Target, a DUF3969 family protein from Pseudomonas: MKMICVPLTLEAMRLLDINDCPDSLLETIHLTDEDYKKLLISGAVETINNTLGKIIDDYEDESINTNEDLIKALAIFKDHLTPENSSIMKKLIHLNTIAIKNHTGLFFFF

Starting Fv, numbered sequentially along each chain: VH: DVQLQQSGAELVRPGASVKLSCKASGYTSTNLYSHWVKQTPVHGLEWIGAIDIKYGDTAYSQKFKGKATKTADKSSSTAYMELRSLTSEDSAVYYCTIDILQHRHPLYWGQGTLVTVSS VL: DIVMTQSPKSMSMSVGERVTLSCKASENVHKYLSWYQQKPEQSPKLLIYGASNRHTGVPDRFTGSGSATDFTLTLSSVQAEDLADYYCGQNRGDALTFGAGTKLELK

Here is the predicted structure of the unmutated complex.
């Protein structure tokens, strides 16, 4: 099962980097294969990769963890929101907002 | 320690419905992705479906669509599965299990619930 | 759904023998492959996760290996308490799918 998470504190982000973060210190969403397909079809992932120089794919983990990049990502997710993808895209927008508020990051485990 | 406590054994008649429960305790996170697994001697371990307890999103095996309905109660960390229109082929042990985020594997398994459908 | 194929279906062994169980996936599951042990009237118990990582408390005679589609579980020296059914399962896809199992029994 694919997932995206946000550490709720900077210490949680450090613990996540060493694979030792308690689940209670993360805000997490799970993606079905259908959710992942909708996210890819939206073009948001491709746009983030091209704009931010990221490699969000299903081969390795990736993150967006600077304030500047998180603000750009939030705009991209909002621009790619449709009725067809709203259930997953709204969750992503919410996580992105939490990451900005807590000065942490979006972490993709695909 | 995390424990999954499942509801007790069920003896039911064909055509009835049964609702099974699985309560997580000792788990401090709301990030609960719960699976249900059917076990029979003939088919072994069969995945029925899953539910994200926080968000209520569900996934179903194609075989069990229309047979099984999953719900959850986030406040009690409890997952439910209703099986409807029971036949003798639904007689099985039903397990619940919880995924662990960073390792993507079912770690915690309930004790199983035996469902026996007999006329 | 990703089909998991286990072999052999059953195996009779003497204590101290080396055992190798096979699990093959119908498509690439990367490392998201686990091995479970199940004794009569018990729940499955996790042995190996991520293809090769032993779960806490699992004896080092259990070794998982493989990646992508071909996986093995090796017991270097079978003990009487290892007599059980063994299942592989994958968690890469939406569906959590399992092999049909391998029964390990005493000769």
């Amino acid at each position: 099962m694919k997932m995206i998470c946000v550490p709720l504190t900077l210490e949680a982000m450090r613990l996540l980097d060493i694979n030792d973060c308690p689940d209670s210190l993360l805000e997490t969403i799970h993606l079905t294969d259908e959710d992942y397909k909708k996210l890819l079809i939206s073009g948001a992932v491709e746009t983030i990769n091209n704009t931010l120089g990221k490699i969000i794919d299903d081969y390795e983990d990736e993150s967006i963890n600077t304030n500047e990049d998180l603000i750009k990502a939030l705009a991209i997710f909002k621009d790619h929101l449709t009725p067809e993808n709203s259930s997953i895209m709204k969750k992503l927008i919410h996580l992105n907002t939490i990451a900005i508020k807590n000065h942490t990051g979006l972490f993709f485990f695909f | 320690d995390v424990q999954l406590q499942q509801s007790g054994a069920e003896l039911v008649r064909p055509g009835a419905s049964v609702k099974l429960s699985c309560k997580a305790s000792g788990y401090t996170s709301t990030n609960l992705y719960s699976h249900w697994v059917k076990q029979t001697p003939v088919h072994g371990l069969e995945w029925i479906g899953a539910i994200d307890i926080k968000y209520g999103d569900t996934a179903y095996s194609q075989k069990f669509k229309g047979k099984a309905t999953k719900t959850a109660d986030k406040s009690s960390s409890t997952a439910y599965m209703e099986l409807r229109s029971l036949t003798s082929e639904d007689s099985a042990v039903y397990y619940c299990t919880i995924d662990i985020l960073q390792h993507r594997h079912p770690l915690y398994w309930g004790q199983g619930t035996l469902v026996t459908v007999s006329s | 759904d990703i089909v998991m194929t286990q072999s052999p279906k059953s195996m009779s062994m003497s204590v101290g023998e080396r055992v190798t169980l096979s699990c093959k996936a119908s498509e690439n599951v990367h490392k998201y492959l686990s091995w479970y042990q199940q004794k009569p009237e018990q729940s499955p118990k996790l042995l190996i996760y991520g293809a090769s990582n032993r779960h806490t408390g699992v004896p080092d005679r259990f070794t998982g290996s493989g990646s992508a589609t071909d996986f093995t579980l090796t017991l270097s020296s079978v003990q009487a308490e290892d007599l059980a059914d063994y299942y592989c399962g994958q968690n890469r896809g939406d569906a959590l799918t399992f092999g049909a199992g391998t029964k390990l029994e005493l000769k």

All structures and outcomes described here were computed, not measured, so every statement about binding is a prediction.

## Mutant 1

VH Arg104→Leu / VL Arg92→Val was strongly disfavored by the calculation relative to the starting design. In CDR-H3, VH Arg104 had lain against target Phe109 and hydrogen-bonded to its backbone. In CDR-L3, VL Arg92 had formed a salt bridge and a hydrogen bond with target Asp58, despite the like charge of target Lys2 nearby. Aliphatic side chains cannot supply these bonds, which may explain why no reliable complex was modelled.

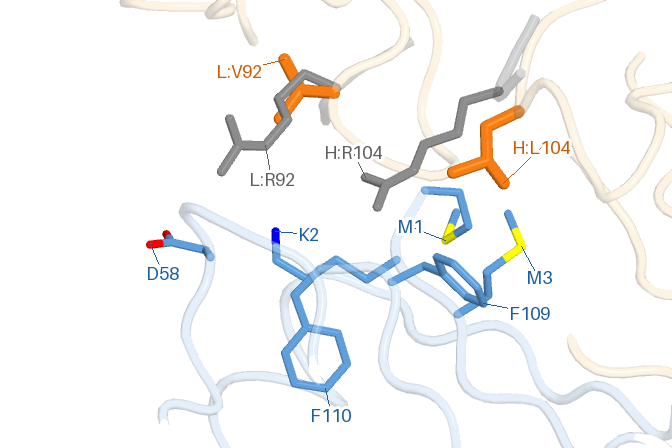
VH Arg104→Leu / VL Arg92→Val laid onto the earlier pose near target Asp58 and Phe109, with old side chains gray, new ones orange and target residues blue. In every panel, a dashed line is a polar contact in that particular model; the text follows the consensus of the predictions, so the two can differ.

## Mutant 2

The calculation also strongly disfavored VL Asp94→Arg. This CDR-L3 aspartate had rested against target Thr32 and Asp33, hydrogen-bonding to the Asp33 backbone. Reversing its charge might have relieved repulsion between the two aspartates, yet the binding mode became uncertain. The short side chain's fit and hydrogen bond probably mattered more.

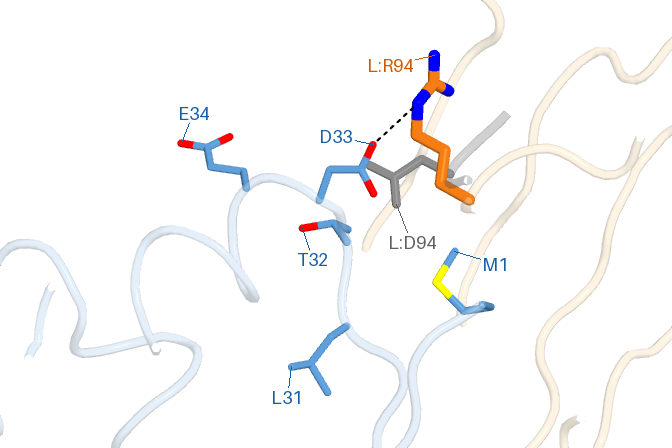
VL Asp94→Arg beside target Thr32, Asp33 and Glu34.

## Mutant 3

VH Ile100→Thr / Leu101→Met was favored and became the running best. In CDR-H3, VH Ile100 had made no consistent contact, and threonine only grazed target Met3 and Asp23. VH Leu101 had packed against target Met3 and Leu26, whereas methionine reached Leu16, Leu26 and Phe109 and added a backbone hydrogen bond to Asp23. Its longer, flexible side chain plausibly suited this hydrophobic patch, although neither substitution was tested alone. The gain came despite loss of the salt bridge between VL Arg92 and target Asp58.

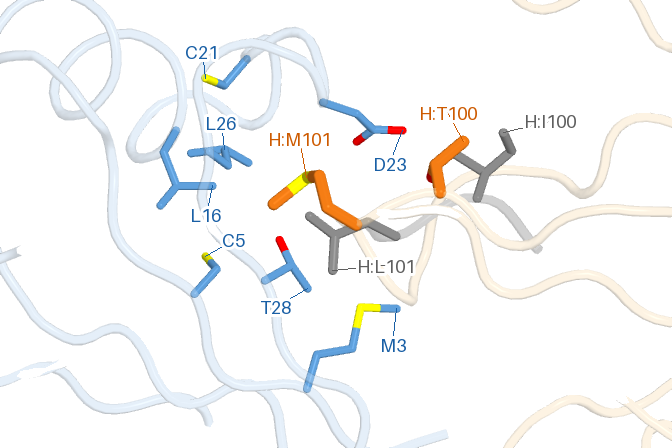
VH Ile100→Thr / Leu101→Met with target Met3, Leu16, Asp23 and Leu26.

## Mutant 4

VH Tyr27→Phe / Tyr55→His was heavily disfavored against the new running best and gave no dependable pose. VH Tyr27 in CDR-H1 had contacted and hydrogen-bonded to target Asp23, while VH Tyr55 in CDR-H2 had covered target Ile29 and Lys91. Phenylalanine lacks the hydroxyl, and histidine offers a smaller, more polar ring. Either difference could have been responsible.

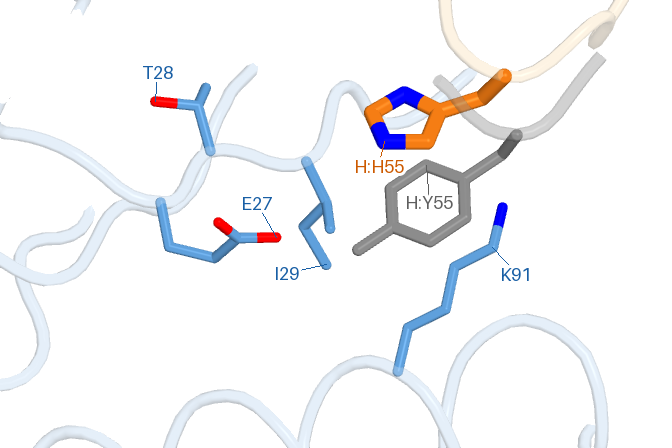
VH Tyr55→His near target Glu27, Ile29 and Lys91.

## Mutant 5

VH Arg104→Val / VL Arg92→Lys was disfavored by a wide margin. In the running best, VH Arg104 formed a salt bridge with target Asp61, and VL Arg92 hydrogen-bonded to the backbones of target Met1, Asp58 and Phe110. The mutant could not be placed with confidence, so retaining a positive charge at VL 92 was not enough. As in mutant 1, both arginines were replaced together, leaving their separate importance unresolved.

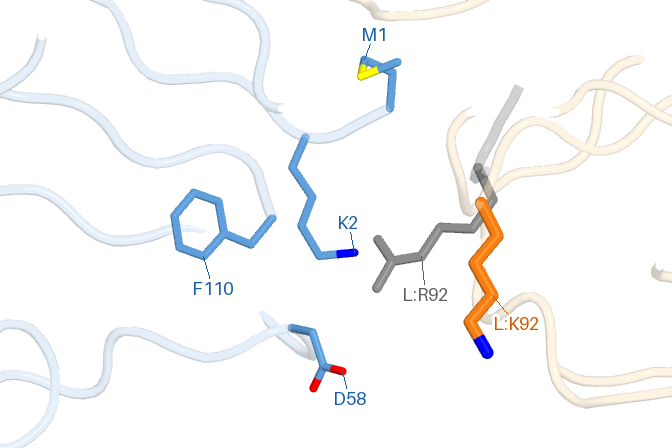
VL Arg92→Lys with target Met1, Lys2, Asp58 and Phe110.

## Mutant 6

The calculation strongly disfavored VH Asn31→Ile / Asp52→Gly. The CDR-H1 asparagine had hydrogen-bonded to the backbones of target Asp23 and Leu26 and touched Thr28, and the CDR-H2 aspartate had hydrogen-bonded to target His30. Neither replacement has a polar side chain, and the loss of these anchors along the target strand may account for the poorly defined complex.

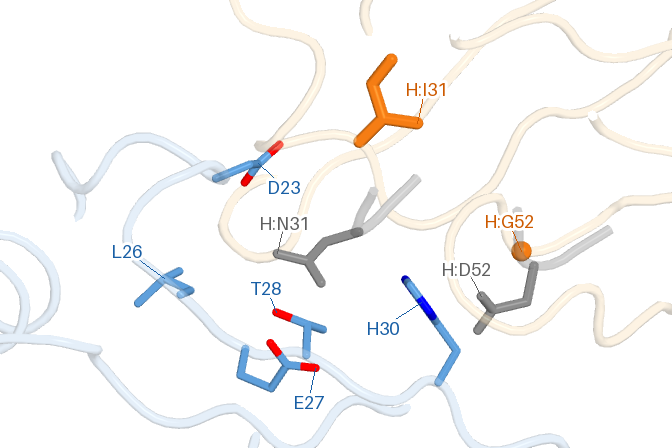
VH Asn31→Ile / Asp52→Gly laid onto the earlier pose beside target Asp23, Leu26, Thr28 and His30.

## Mutant 7

VH Ser29→Thr was essentially neutral in the calculation and was not retained. The CDR-H1 serine had only brushed target Asp23, whereas threonine, with its extra methyl group, packed against Asp23 and Ser24. Meanwhile, VH Asn31 lost its packing with target Thr28, so the two effects may have cancelled.

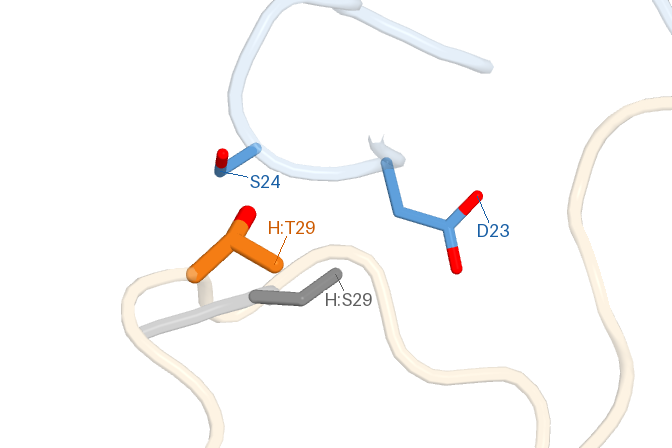
VH Ser29→Thr next to target Asp23 and Ser24.

## Mutant 8

VL Asp94→Arg, now made in the background of mutant 3, was again strongly disfavored. The aspartate had kept its contacts with target Thr32 and Asp33, and the arginine mutant again lacked a credible pose. The altered CDR-H3 evidently did not compensate.

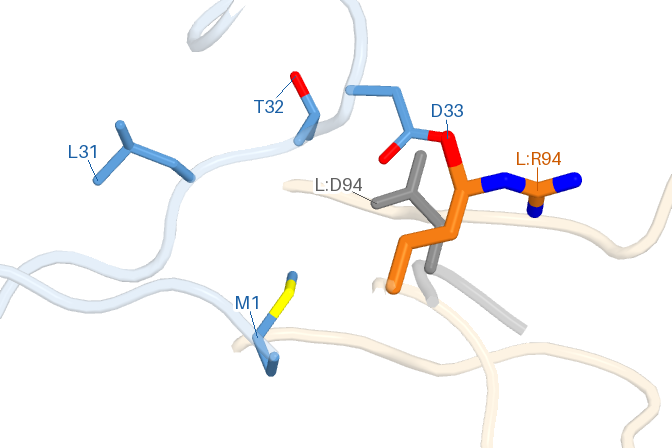
VL Asp94→Arg near target Leu31, Thr32 and Asp33.

## Mutant 9

VH Asp99→Lys / VL Asp94→Ile was heavily disfavored, with no well-defined complex. VH Asp99 in CDR-H3 had made only marginal contact with target Met1, so its contacts said little about the effect of lysine. Isoleucine at VL 94 could offer packing but no side-chain hydrogen bond to the target Asp33 backbone, a plausible contributor to the decline.

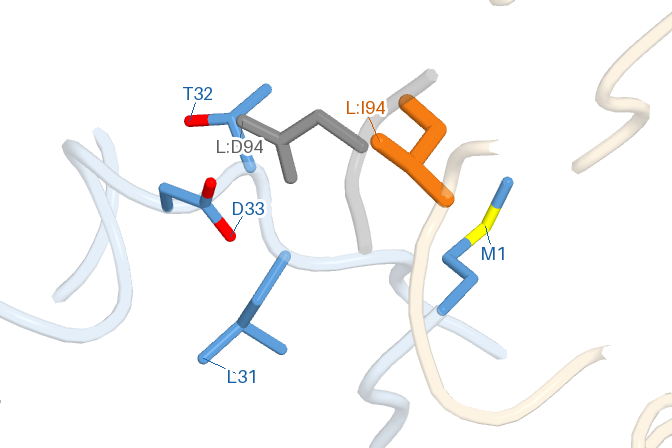
VL Asp94→Ile beside target Thr32 and Asp33.

## Mutant 10

VH Tyr33→Arg / VL Asp94→Ile was likewise disfavored by a large margin, and its placement was uncertain. The CDR-H1 tyrosine had packed against target Met1 and His30, a surface that a flexible, charged side chain might cover less well. Because the VL aspartate was removed too, the result did not establish a need for the ring.

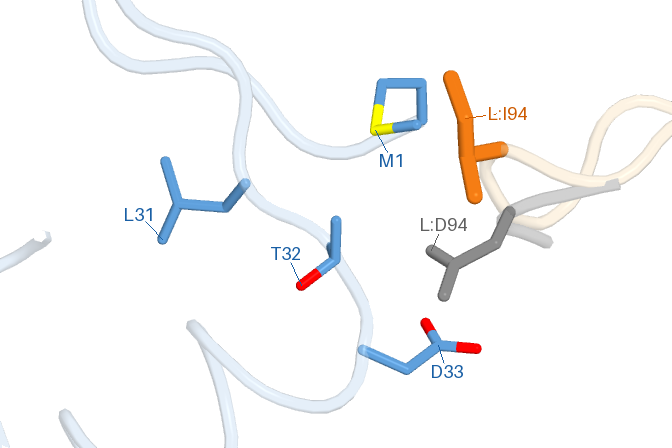
VL Asp94→Ile laid onto the earlier pose with target Met1, Thr32 and Asp33.

## Mutant 11

VL Asp94→Val alone was strongly disfavored. Valine is close to aspartate in size and removes the like-charge pairing with target Asp33, but it too gave no trustworthy pose. Arginine, isoleucine and valine all lack a carboxylate, suggesting that this group's hydrogen bond to the target backbone outweighed the repulsion.

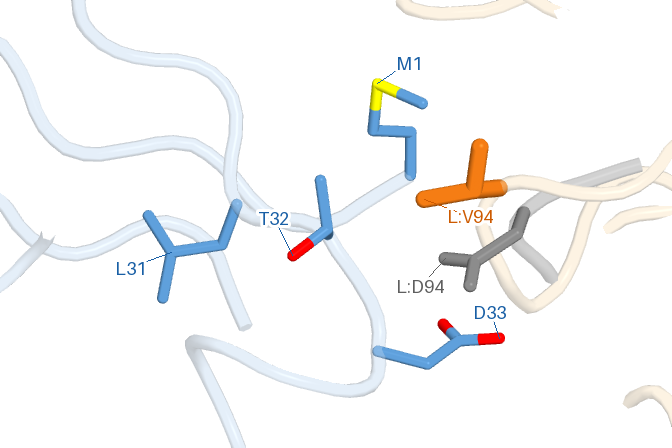
VL Asp94→Val near target Leu31, Thr32 and Asp33.

## Mutant 12

The calculation favored VH Asp99→Glu / VL His30→Tyr, which replaced mutant 3 as the running best. The longer glutamate lightly touched target His30 as well as Met1. In CDR-L1, tyrosine packed against target Tyr59 as histidine had, perhaps making a better aromatic pair.

Elsewhere, VH Asp52 gained a hydrogen bond to the target His30 backbone and VH Thr100 gained one to target Asp23. However, VL Arg92 lost its bonds to the target Asp58 and Phe110 backbones, and VH Asp57 approached the like-charged target Asp35. The improvement could not be assigned to either substitution.

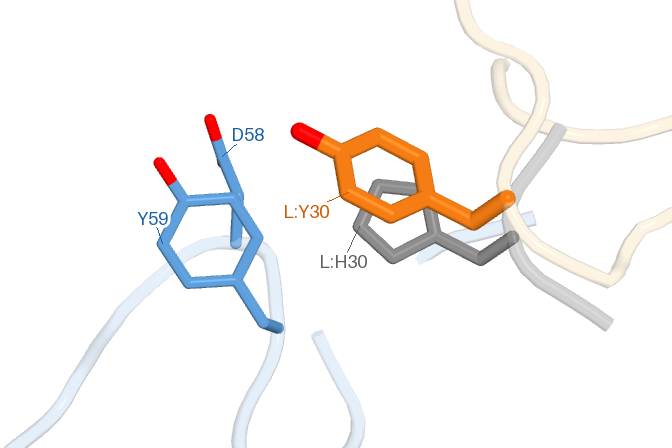
VL His30→Tyr with target Asp58 and Tyr59.

## Mutant 13

VH Ser34→Met was favored and was carried forward as the running best. Neither side chain at this CDR-H1 position made consistent contact with the target. Instead, VH Gln102 in CDR-H3 gave up a backbone hydrogen bond to target Asp23 and engaged Asn19 through packing and hydrogen bonds, while the two bonds gained in mutant 12 disappeared. Methionine may have acted indirectly, by changing the packing that supports the loops.

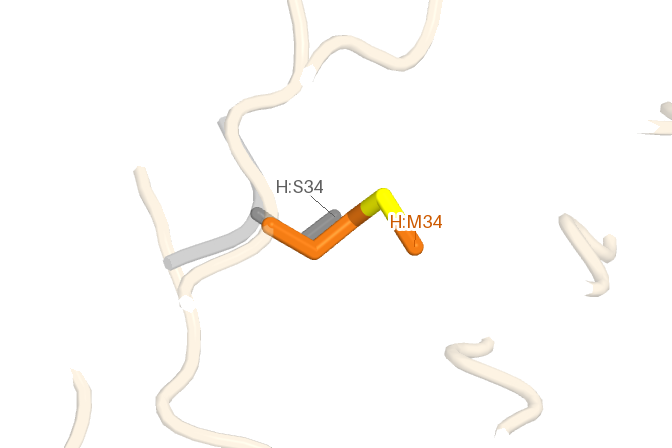
VH Ser34→Met, with no target residue close enough to be drawn.

## Mutant 14

VH Glu99→Tyr was disfavored, leaving the running best unchanged. Glutamate had only skimmed target Met1, Met3 and Asp23, whereas tyrosine packed against both methionines. However, VH Gln102 lost its hydrogen bonds to target Asn19 and shifted toward Cys21 and Asp23, and VH Tyr27 lost its packing with target Asp23. The bulky ring may have gained local contact at the expense of neighboring interactions.

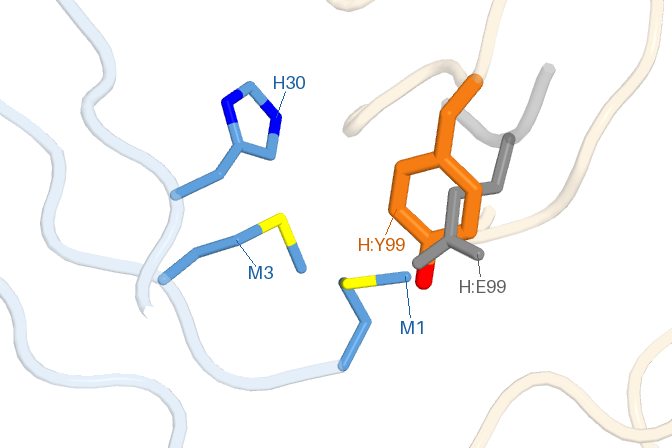
VH Glu99→Tyr with target Met1, Met3 and His30.

## Mutant 15

The calculation disfavored VH Asp57→Asn, and it was not kept. The CDR-H2 aspartate had formed a salt bridge with target Lys91 while lying near target Asp35. The neutral amide removed both attraction and repulsion, leaving only faint contacts with target His30, Thr32, Asp35 and Lys91. VH Asn31 also lost a hydrogen bond to the target Asp23 backbone. The salt bridge appeared to be worth more than the repulsion cost.

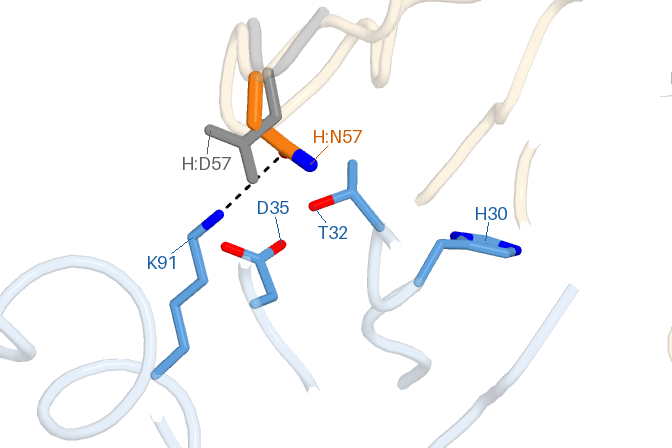
VH Asp57→Asn among target His30, Thr32, Asp35 and Lys91.

## Final design and target preferences

Mutant 13 was the best design overall, carrying VH Ser34→Met / Asp99→Glu / Ile100→Thr / Leu101→Met and VL His30→Tyr. The calculation strongly favored it over the start, although its predicted interface was only moderately confident.

Final sequence: VH: DVQLQQSGAELVRPGASVKLSCKASGYTSTNLYMHWVKQTPVHGLEWIGAIDIKYGDTAYSQKFKGKATKTADKSSSTAYMELRSLTSEDSAVYYCTIETMQHRHPLYWGQGTLVTVSS VL: DIVMTQSPKSMSMSVGERVTLSCKASENVYKYLSWYQQKPEQSPKLLIYGASNRHTGVPDRFTGSGSATDFTLTLSSVQAEDLADYYCGQNRGDALTFGAGTKLELK

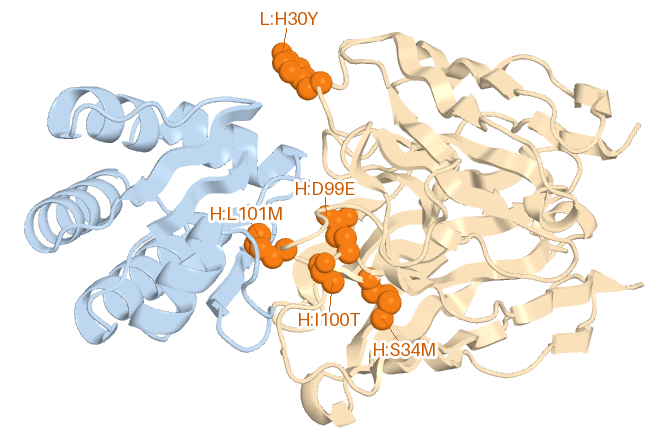
The final complex, with the target pale blue, the binder pale orange and side chains that differ from the start as orange spheres.

The predictions favored a flexible hydrophobic side chain at VH 101, where methionine finally contacted target Met3, Cys5, Leu26 and Phe109, and an aromatic ring at VL 30 against target Tyr59. Both arose in double mutants. Methionine at VH 34 helped without direct contact.

Single substitutions supported keeping two aspartates despite acidic neighbors: VL Asp94 for the target Asp33 backbone and VH Asp57 for target Lys91. Paired substitutions pointed less specifically to hydrogen-bonding side chains at VH 27, 31 and 52 along target Asp23 to His30, tyrosines at VH 33 and 55, and arginines at VH 104 and VL 92, which finally met target Asp61 and Tyr59, respectively. The predictions argued against replacing polar anchors with aliphatic residues, neutralizing or reversing a charge merely to relieve repulsion, and placing a bulky ring at VH 99.